Engineer: The target is an XRE family transcriptional regulator from Rhodanobacteraceae: MKRKGIHSAEHRELVSLLFDLRRQADLTQAEAADALGRPQTYVSAVEVGRRGVDLLQIREFCAIYDVSFPEFAEHYEKRLMTATSQERPPRLSTRKRGAAKKVSRSKTAKGTPKGK

The starting minibinder is: HINFSPETRRKLGEYSTNIILNAGYLIEVAEAEVEEEDEEYRRALMGRIKYSIEESAEAMVRTIREALAQ

The two are predicted to dock like this:
């Protein structure tokens, strides 16, 4: 509710995706920071969830990782749907289980699983 | 012959700052009270913080090597 443990599911998936994209681009945090014109502490804080990012900052990350913004959005929605679907998957606990299913499409795929 | 340029000194300062901030955050996350269902995420987050520390340390070594090779 007000204190969502460490991070919300939306935040967790965002920073996890940014981290993965940087590694796939074979860049260190320092190299990514240099490409962004920002200090390394910025990239680190974003990736560990201590700093939020707005849409324009996400577009900057996409540019240096050579991922289009639509591709980024598609990857993000996929991850988020798995993490927050109605049946709730296991909640990141090693032993607990809550089941939630996902919708893997993001085109007009509003909450109703009408056809992704 | 060892002449750290202003840019080299700035980079080394950034890496040191990153290590210090993340070390504090790592302790904070490790000591946080979390529900059992969030333990896997806490563990993953701690790993990501450790990666950031390690990357800064590697960057320091590389930066010093490059400065000495000029």
């Amino acid at each position: 509710m007000k204190r969502k443990g460490i991070h919300s599911a939306e935040h967790r998936e965002l920073v996890s995706l940014l981290f993965d994209l940087r590694r796939q681009a074979d860049l260190t945090q320092a190299e990514a920071a240099d490409a962004l014109g920002r200090p390394q502490t910025y990239v680190s804080a974003v990736e560990v969830g201590r700093r939020g990012v707005d849409l324009l900052q996400i577009r900057e990350f996409c540019a240096i990782y050579d991922v289009s913004f639509p591709e980024f959005a598609e990857h993000y929605e996929k991850r988020l749907m798995t993490a927050t679907s109605q049946e709730r998957p296991p909640r990141l606990s090693t032993r607990k289980r809550g089941a939630a299913k996902k919708v893997s499409r993001s085109k007009t795929a509003k909450g109703t699983p009408k056809g992704k | 012959h060892i002449n750290f340029s202003p840019e080299t000194r700035r980079k080394l300062g950034e890496y040191s700052t990153n290590i210090i901030l993340n070390a504090g955050y790592l302790i904070e996350v490790a000591e946080a009270e979390v529900e059992e269902e969030d333990e896997e995420y806490r563990r993953a987050l701690m790993g990501r913080i450790k990666y950031s520390i390690e990357e800064s340390a590697e960057a320091m070594v590389r930066t010093i090597r490059e400065a000495l090779a000029q």

How does it sit?

Analyst: All structures and binding effects here are computed predictions, not measurements. The binder's first helix runs along target Q40, T41, S44 and V48. Its second covers target F19 and V48, with salt bridges from binder D38 to target R12 and binder E55 to target R22. Each design is compared with the parent sequence, the best so far, and only improvements carry forward.

Engineer: What does E37N do?

Analyst: Predicted binding is about the same, so the parent sequence stays. Neither side chain at this second-helix position makes a lasting target contact.

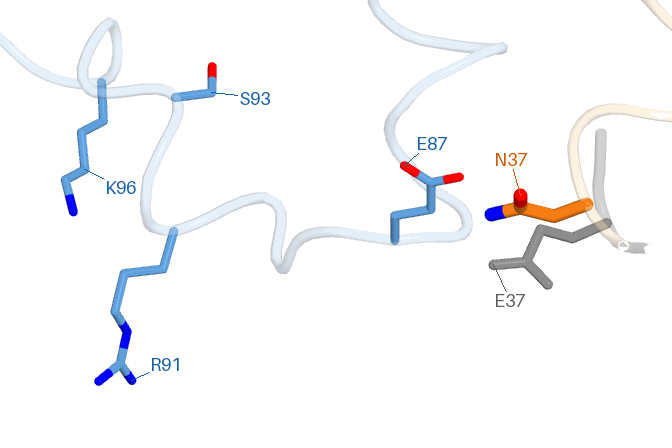
E37N, with the old side chain gray, the new orange, and target E87, R91, S93 and K96 blue. Throughout, dashed lines are the polar contacts of just the one model drawn; the text follows the consensus of the predictions, so the two can differ.

Engineer: And E14K/Y51F?

Analyst: This is a better predicted binder and becomes the parent sequence. In the first helix, E14 touched target P39 and hydrogen-bonded to the Q40 backbone, whereas K14 just grazes target D34. In the second, F51 drops the hydroxyl, keeps target F19 and adds R23. The binder shifts, bringing L21 onto target T41. Neither substitution can be credited alone.

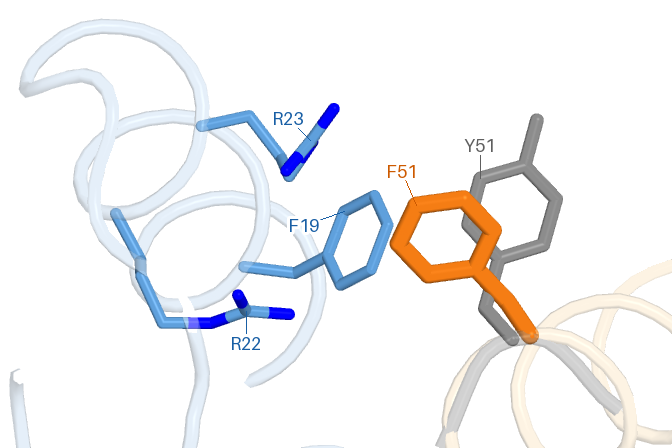
Y51F beside target F19, R22 and R23.

Engineer: What about A32G?

Analyst: It gives a far better predicted binder and joins E14K/Y51F in the parent sequence. The loop alanine only brushed target R3, and glycine has no steady partner. Its flexibility may let the helices resettle: binder T17 gains target Q40, and binder N18 leaves target Q40, T41 and S44 to hydrogen-bond with Q29, as binder N22 now does too.

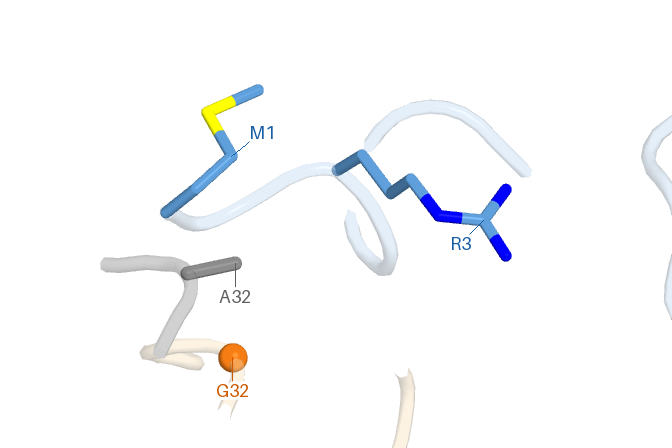
A32G near target M1 and R3.

Engineer: How does L21S fare?

Analyst: The design is a far poorer predicted binder. Leucine in the first helix rested against target T41; in a shifted pose, serine instead makes a backbone hydrogen bond with target R50. That probably cannot replace the nonpolar packing.

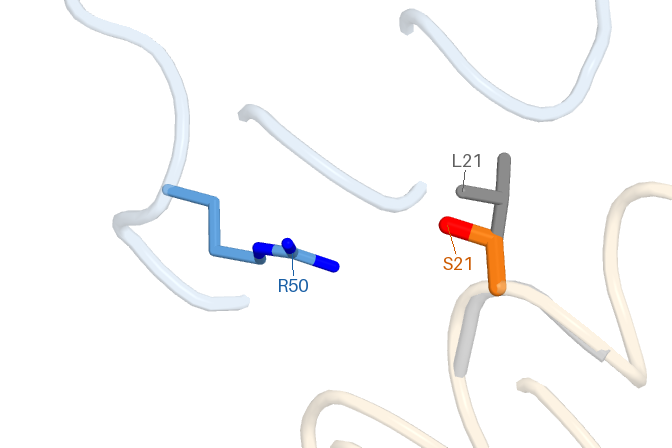
L21S and target R50, with the old binder laid onto the new pose.

Engineer: And F51Q?

Analyst: A much poorer predicted binder results. Glutamine still lies against target F19 and R23, even adding a hydrogen bond to R23, but binder N18 and N22 lose target Q29. An aromatic ring may suit this patch better than a polar amide.

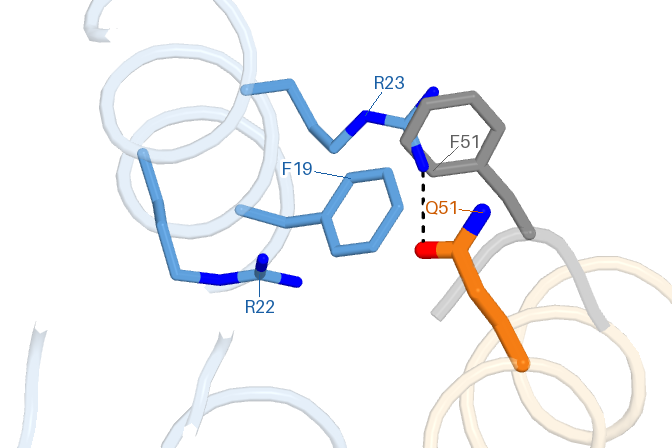
F51Q beside target F19, R22 and R23.

Engineer: What happens with S56D?

Analyst: It is a far poorer predicted binder, with no reliable placement on the target. The second-helix serine only skimmed target T28. A larger, charged group may fit badly there, though so light a contact explains little.

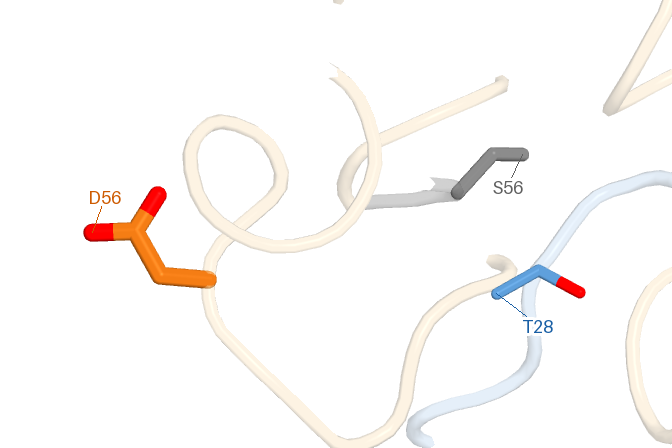
S56D laid onto the earlier design's pose, near target T28.

Engineer: And D38K?

Analyst: This makes a much poorer predicted binder. The second helix loses its salt bridge to target R12, lysine finds no steady partner, and the binder sits differently. Repulsion between the positive charges is a plausible cause.

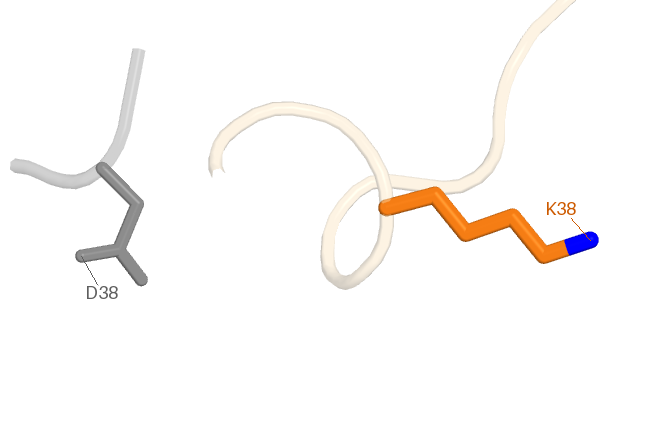
D38K, with the old binder laid onto the new pose and no target residue close enough to draw.

Engineer: What about V34M/Y41A?

Analyst: Together they give a far poorer predicted binder, whose position is uncertain. Loop residue V34 hardly reached target K2, while second-helix Y41 leaned on target R12. Removing that ring may be costly, but the methionine's effect cannot be separated.

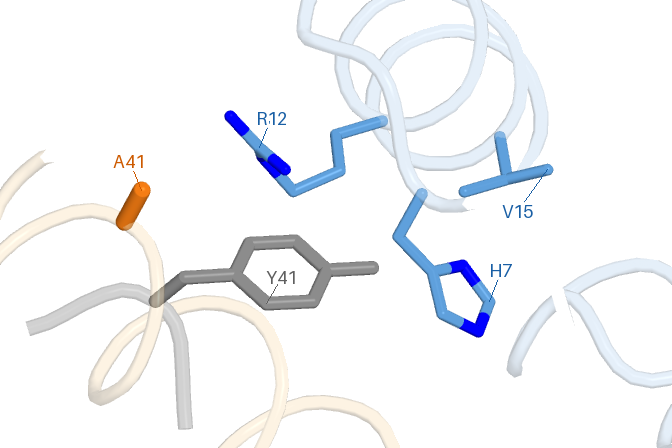
Y41A with target H7, R12 and V15.

Engineer: And E31T in the binder's first helix?

Analyst: It is a far poorer predicted binder. Neither residue steadily touches the target, so local contacts don't explain this. The pose shifts, with binder N18 and N22 trading target Q29 for S44.

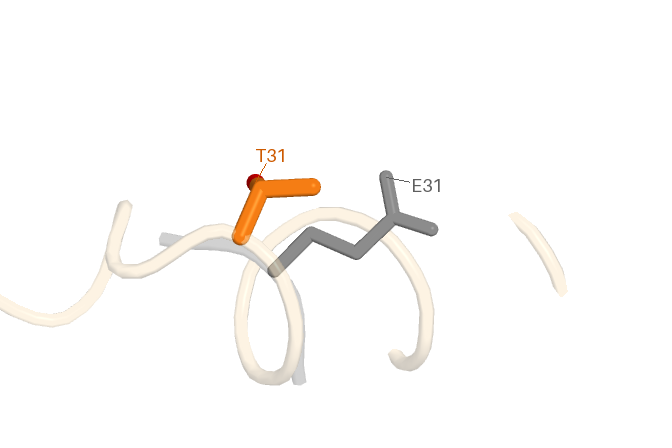
E31T, with no target residue close enough to draw.

Engineer: What does L21Y do?

Analyst: That yields a much poorer predicted binder, lacking a dependable pose. Tyrosine may be too bulky or polar for the place where leucine met target T41.

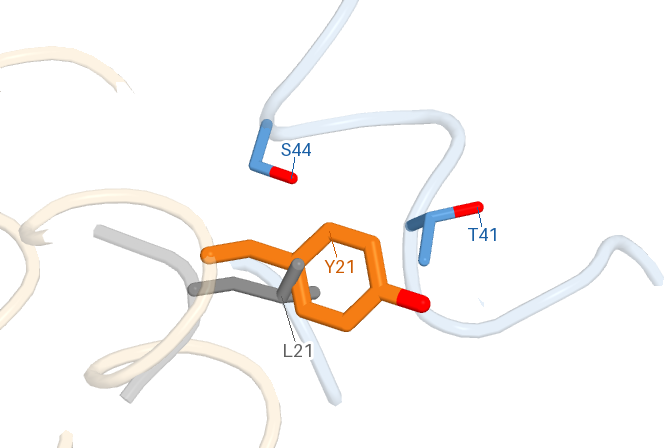
L21Y laid onto the earlier design's pose, beside target T41 and S44.

Engineer: How about K14D/T17S?

Analyst: The pair makes a far poorer predicted binder. In the parent sequence, K14 now lies against target A30 and Q40 and forms a salt bridge with D34, while binder T17 meets target Q40. After the substitutions, D14 moves to target P39 and S17 merely brushes target T41. Reversing the charge near an acid and removing threonine's methyl group could both contribute.

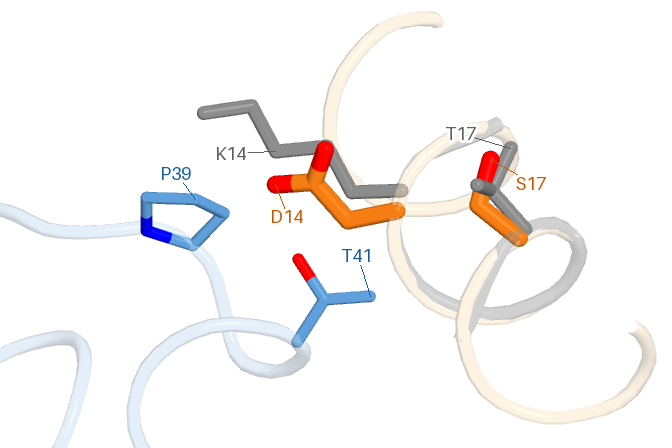
K14D/T17S and target P39 and T41, with the old binder laid onto the new pose.

Engineer: And E33W/L45H?

Analyst: This design is a far poorer predicted binder and cannot be placed reliably. Loop residue E33 grazed target K2, and second-helix L45 covered target V48. Polar histidine may suit that valine badly, although the bulky tryptophan could also matter.

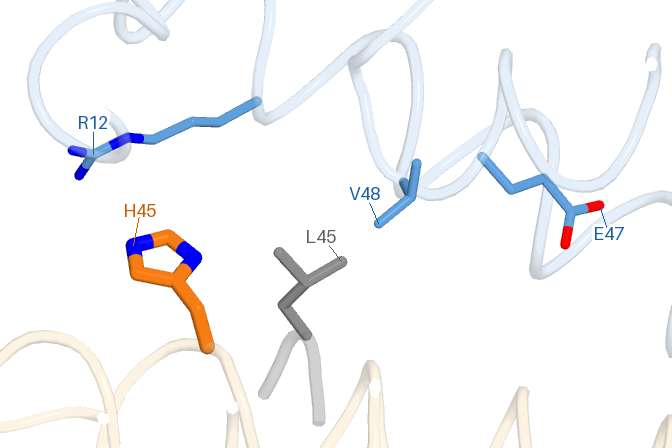
L45H laid onto the earlier design's pose, with target R12, E47 and V48.

Engineer: What comes of E35R?

Analyst: A much poorer predicted binder. The loop glutamate lay against target K2, whereas arginine holds no contact and the pose shifts. A positive side chain is probably unwelcome beside that lysine.

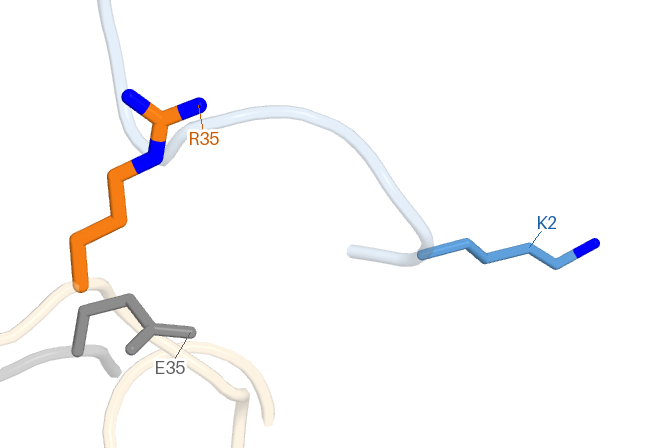
E35R near target K2.

Engineer: And L21F/E35D?

Analyst: It is a far poorer predicted binder. F21 keeps target T41 and adds A45 and R50, but D35 loses target K2 and binder Y25 loses target S44. The ring may displace the helix, or aspartate may be too short despite keeping the charge. Extra contacts at one position need not help the whole interface.

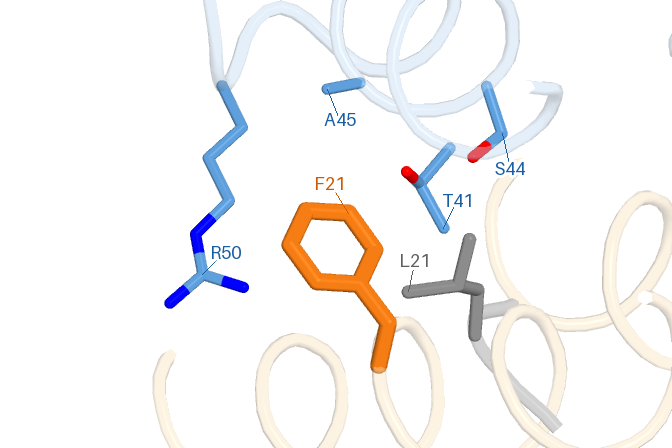
L21F among target T41, S44, A45 and R50.

Engineer: What about Y25I/E55Q?

Analyst: The result is a much poorer predicted binder, without a trustworthy pose. First-helix Y25 spread across target S44, A45, V48 and R50, while second-helix E55 paired with target R22 and touched T28. Isoleucine lacks the broad ring and glutamine the charge, so either loss could be responsible.

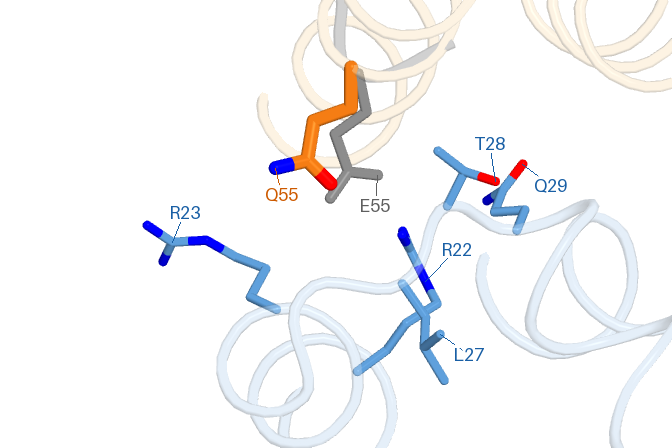
E55Q laid onto the earlier design's pose, with target R22, R23, L27, T28 and Q29.

Engineer: How does I49H fare?

Analyst: It gives a far poorer predicted binder, with no settled placement. Isoleucine in the second helix sat against target V48, a nonpolar surface that probably favors a hydrocarbon side chain over histidine's polar ring.

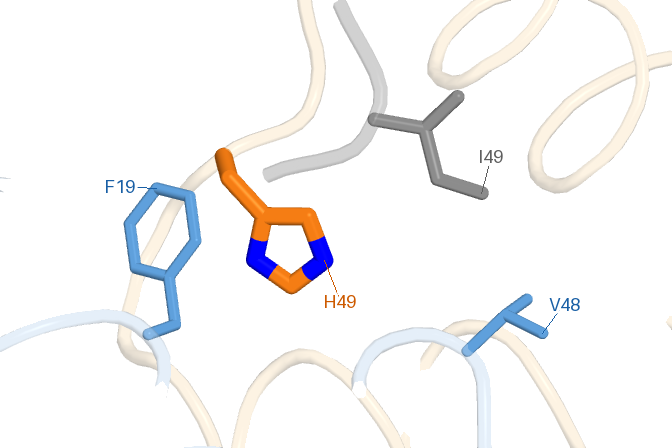
I49H laid onto the earlier design's pose, near target F19 and V48.

Engineer: And E33D?

Analyst: This is a much poorer predicted binder. Shortening the loop side chain removes only a faint touch on target K2, hardly an explanation. The effect may be indirect, since the pose shifts and binder N18 and N22 lose target Q29.

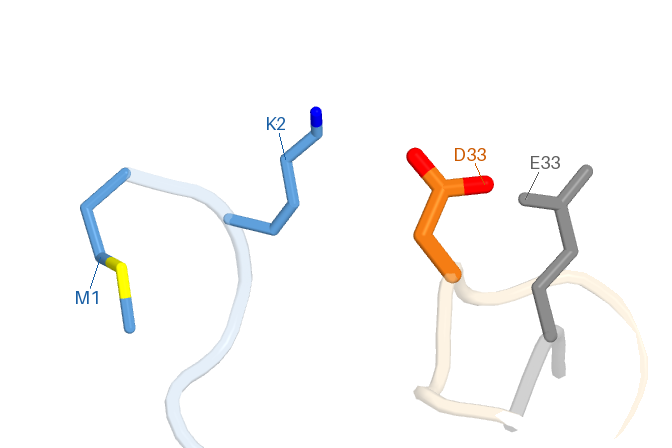
E33D near target M1 and K2.

Engineer: What does F51L do?

Analyst: It makes a far poorer predicted binder, and the pose becomes uncertain. Leucine is nonpolar but lacks the flat ring that met target F19 and R23. Together with F51Q, this suggests that aromatic shape matters here.

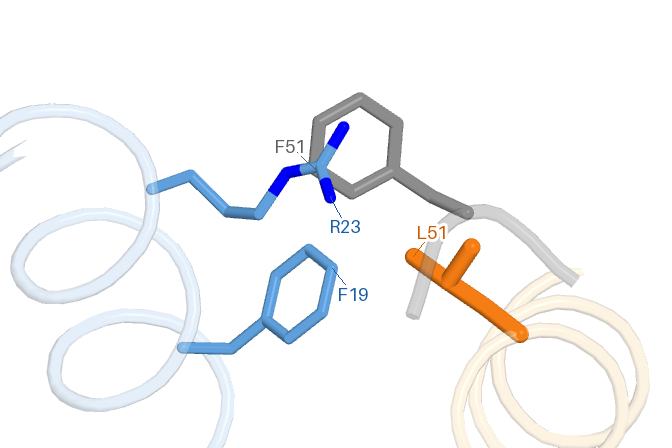
F51L beside target F19 and R23.

Engineer: Which design is best overall?

Analyst: E14K/A32G/Y51F is a far better predicted binder than the start, with a confidently modelled interface. Its sequence is: HINFSPETRRKLGKYSTNIILNAGYLIEVAEGEVEEEDEEYRRALMGRIKFSIEESAEAMVRTIREALAQ

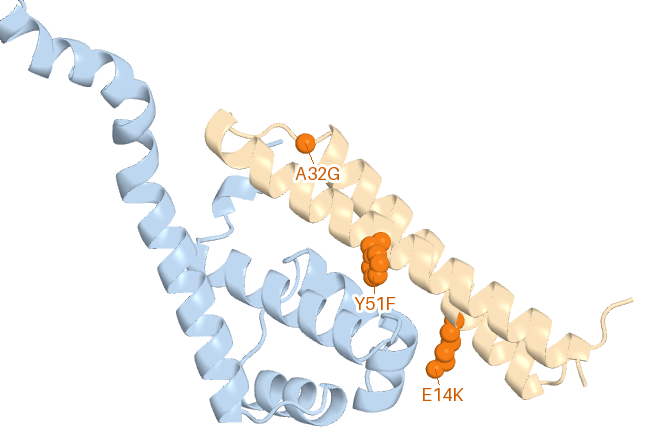
The final complex, with the target pale blue, the binder pale orange and E14K/A32G/Y51F as orange spheres.

Engineer: What does this target want from a binder?

Analyst: The predictions favor aromatic rings at binder position 51, against target F19 and R23, and probably at 25, over target V48 and R50. They favor medium-sized aliphatic residues at binder 21 against target T41, and at binder 45 and 49 against target V48. Around these, charges match: binder K14, E28, D38 and E55 pair with target D34, R50, R12 and R22, respectively. Polar binder residues N18, N22 and S52 hydrogen-bond to target Q29. The evidence for binder positions 14, 25, 45 and 55 comes from paired substitutions, and that for 18, 22, 28 and 52 from contacts alone.

In and beside the binder's loop, the predictions favor glycine at 32 and keeping the glutamates at 31, 33 and 35. They disfavor reversing the paired charges, putting polar groups on the nonpolar patches, replacing L21 with serine or an aromatic residue, and placing aspartate at 56.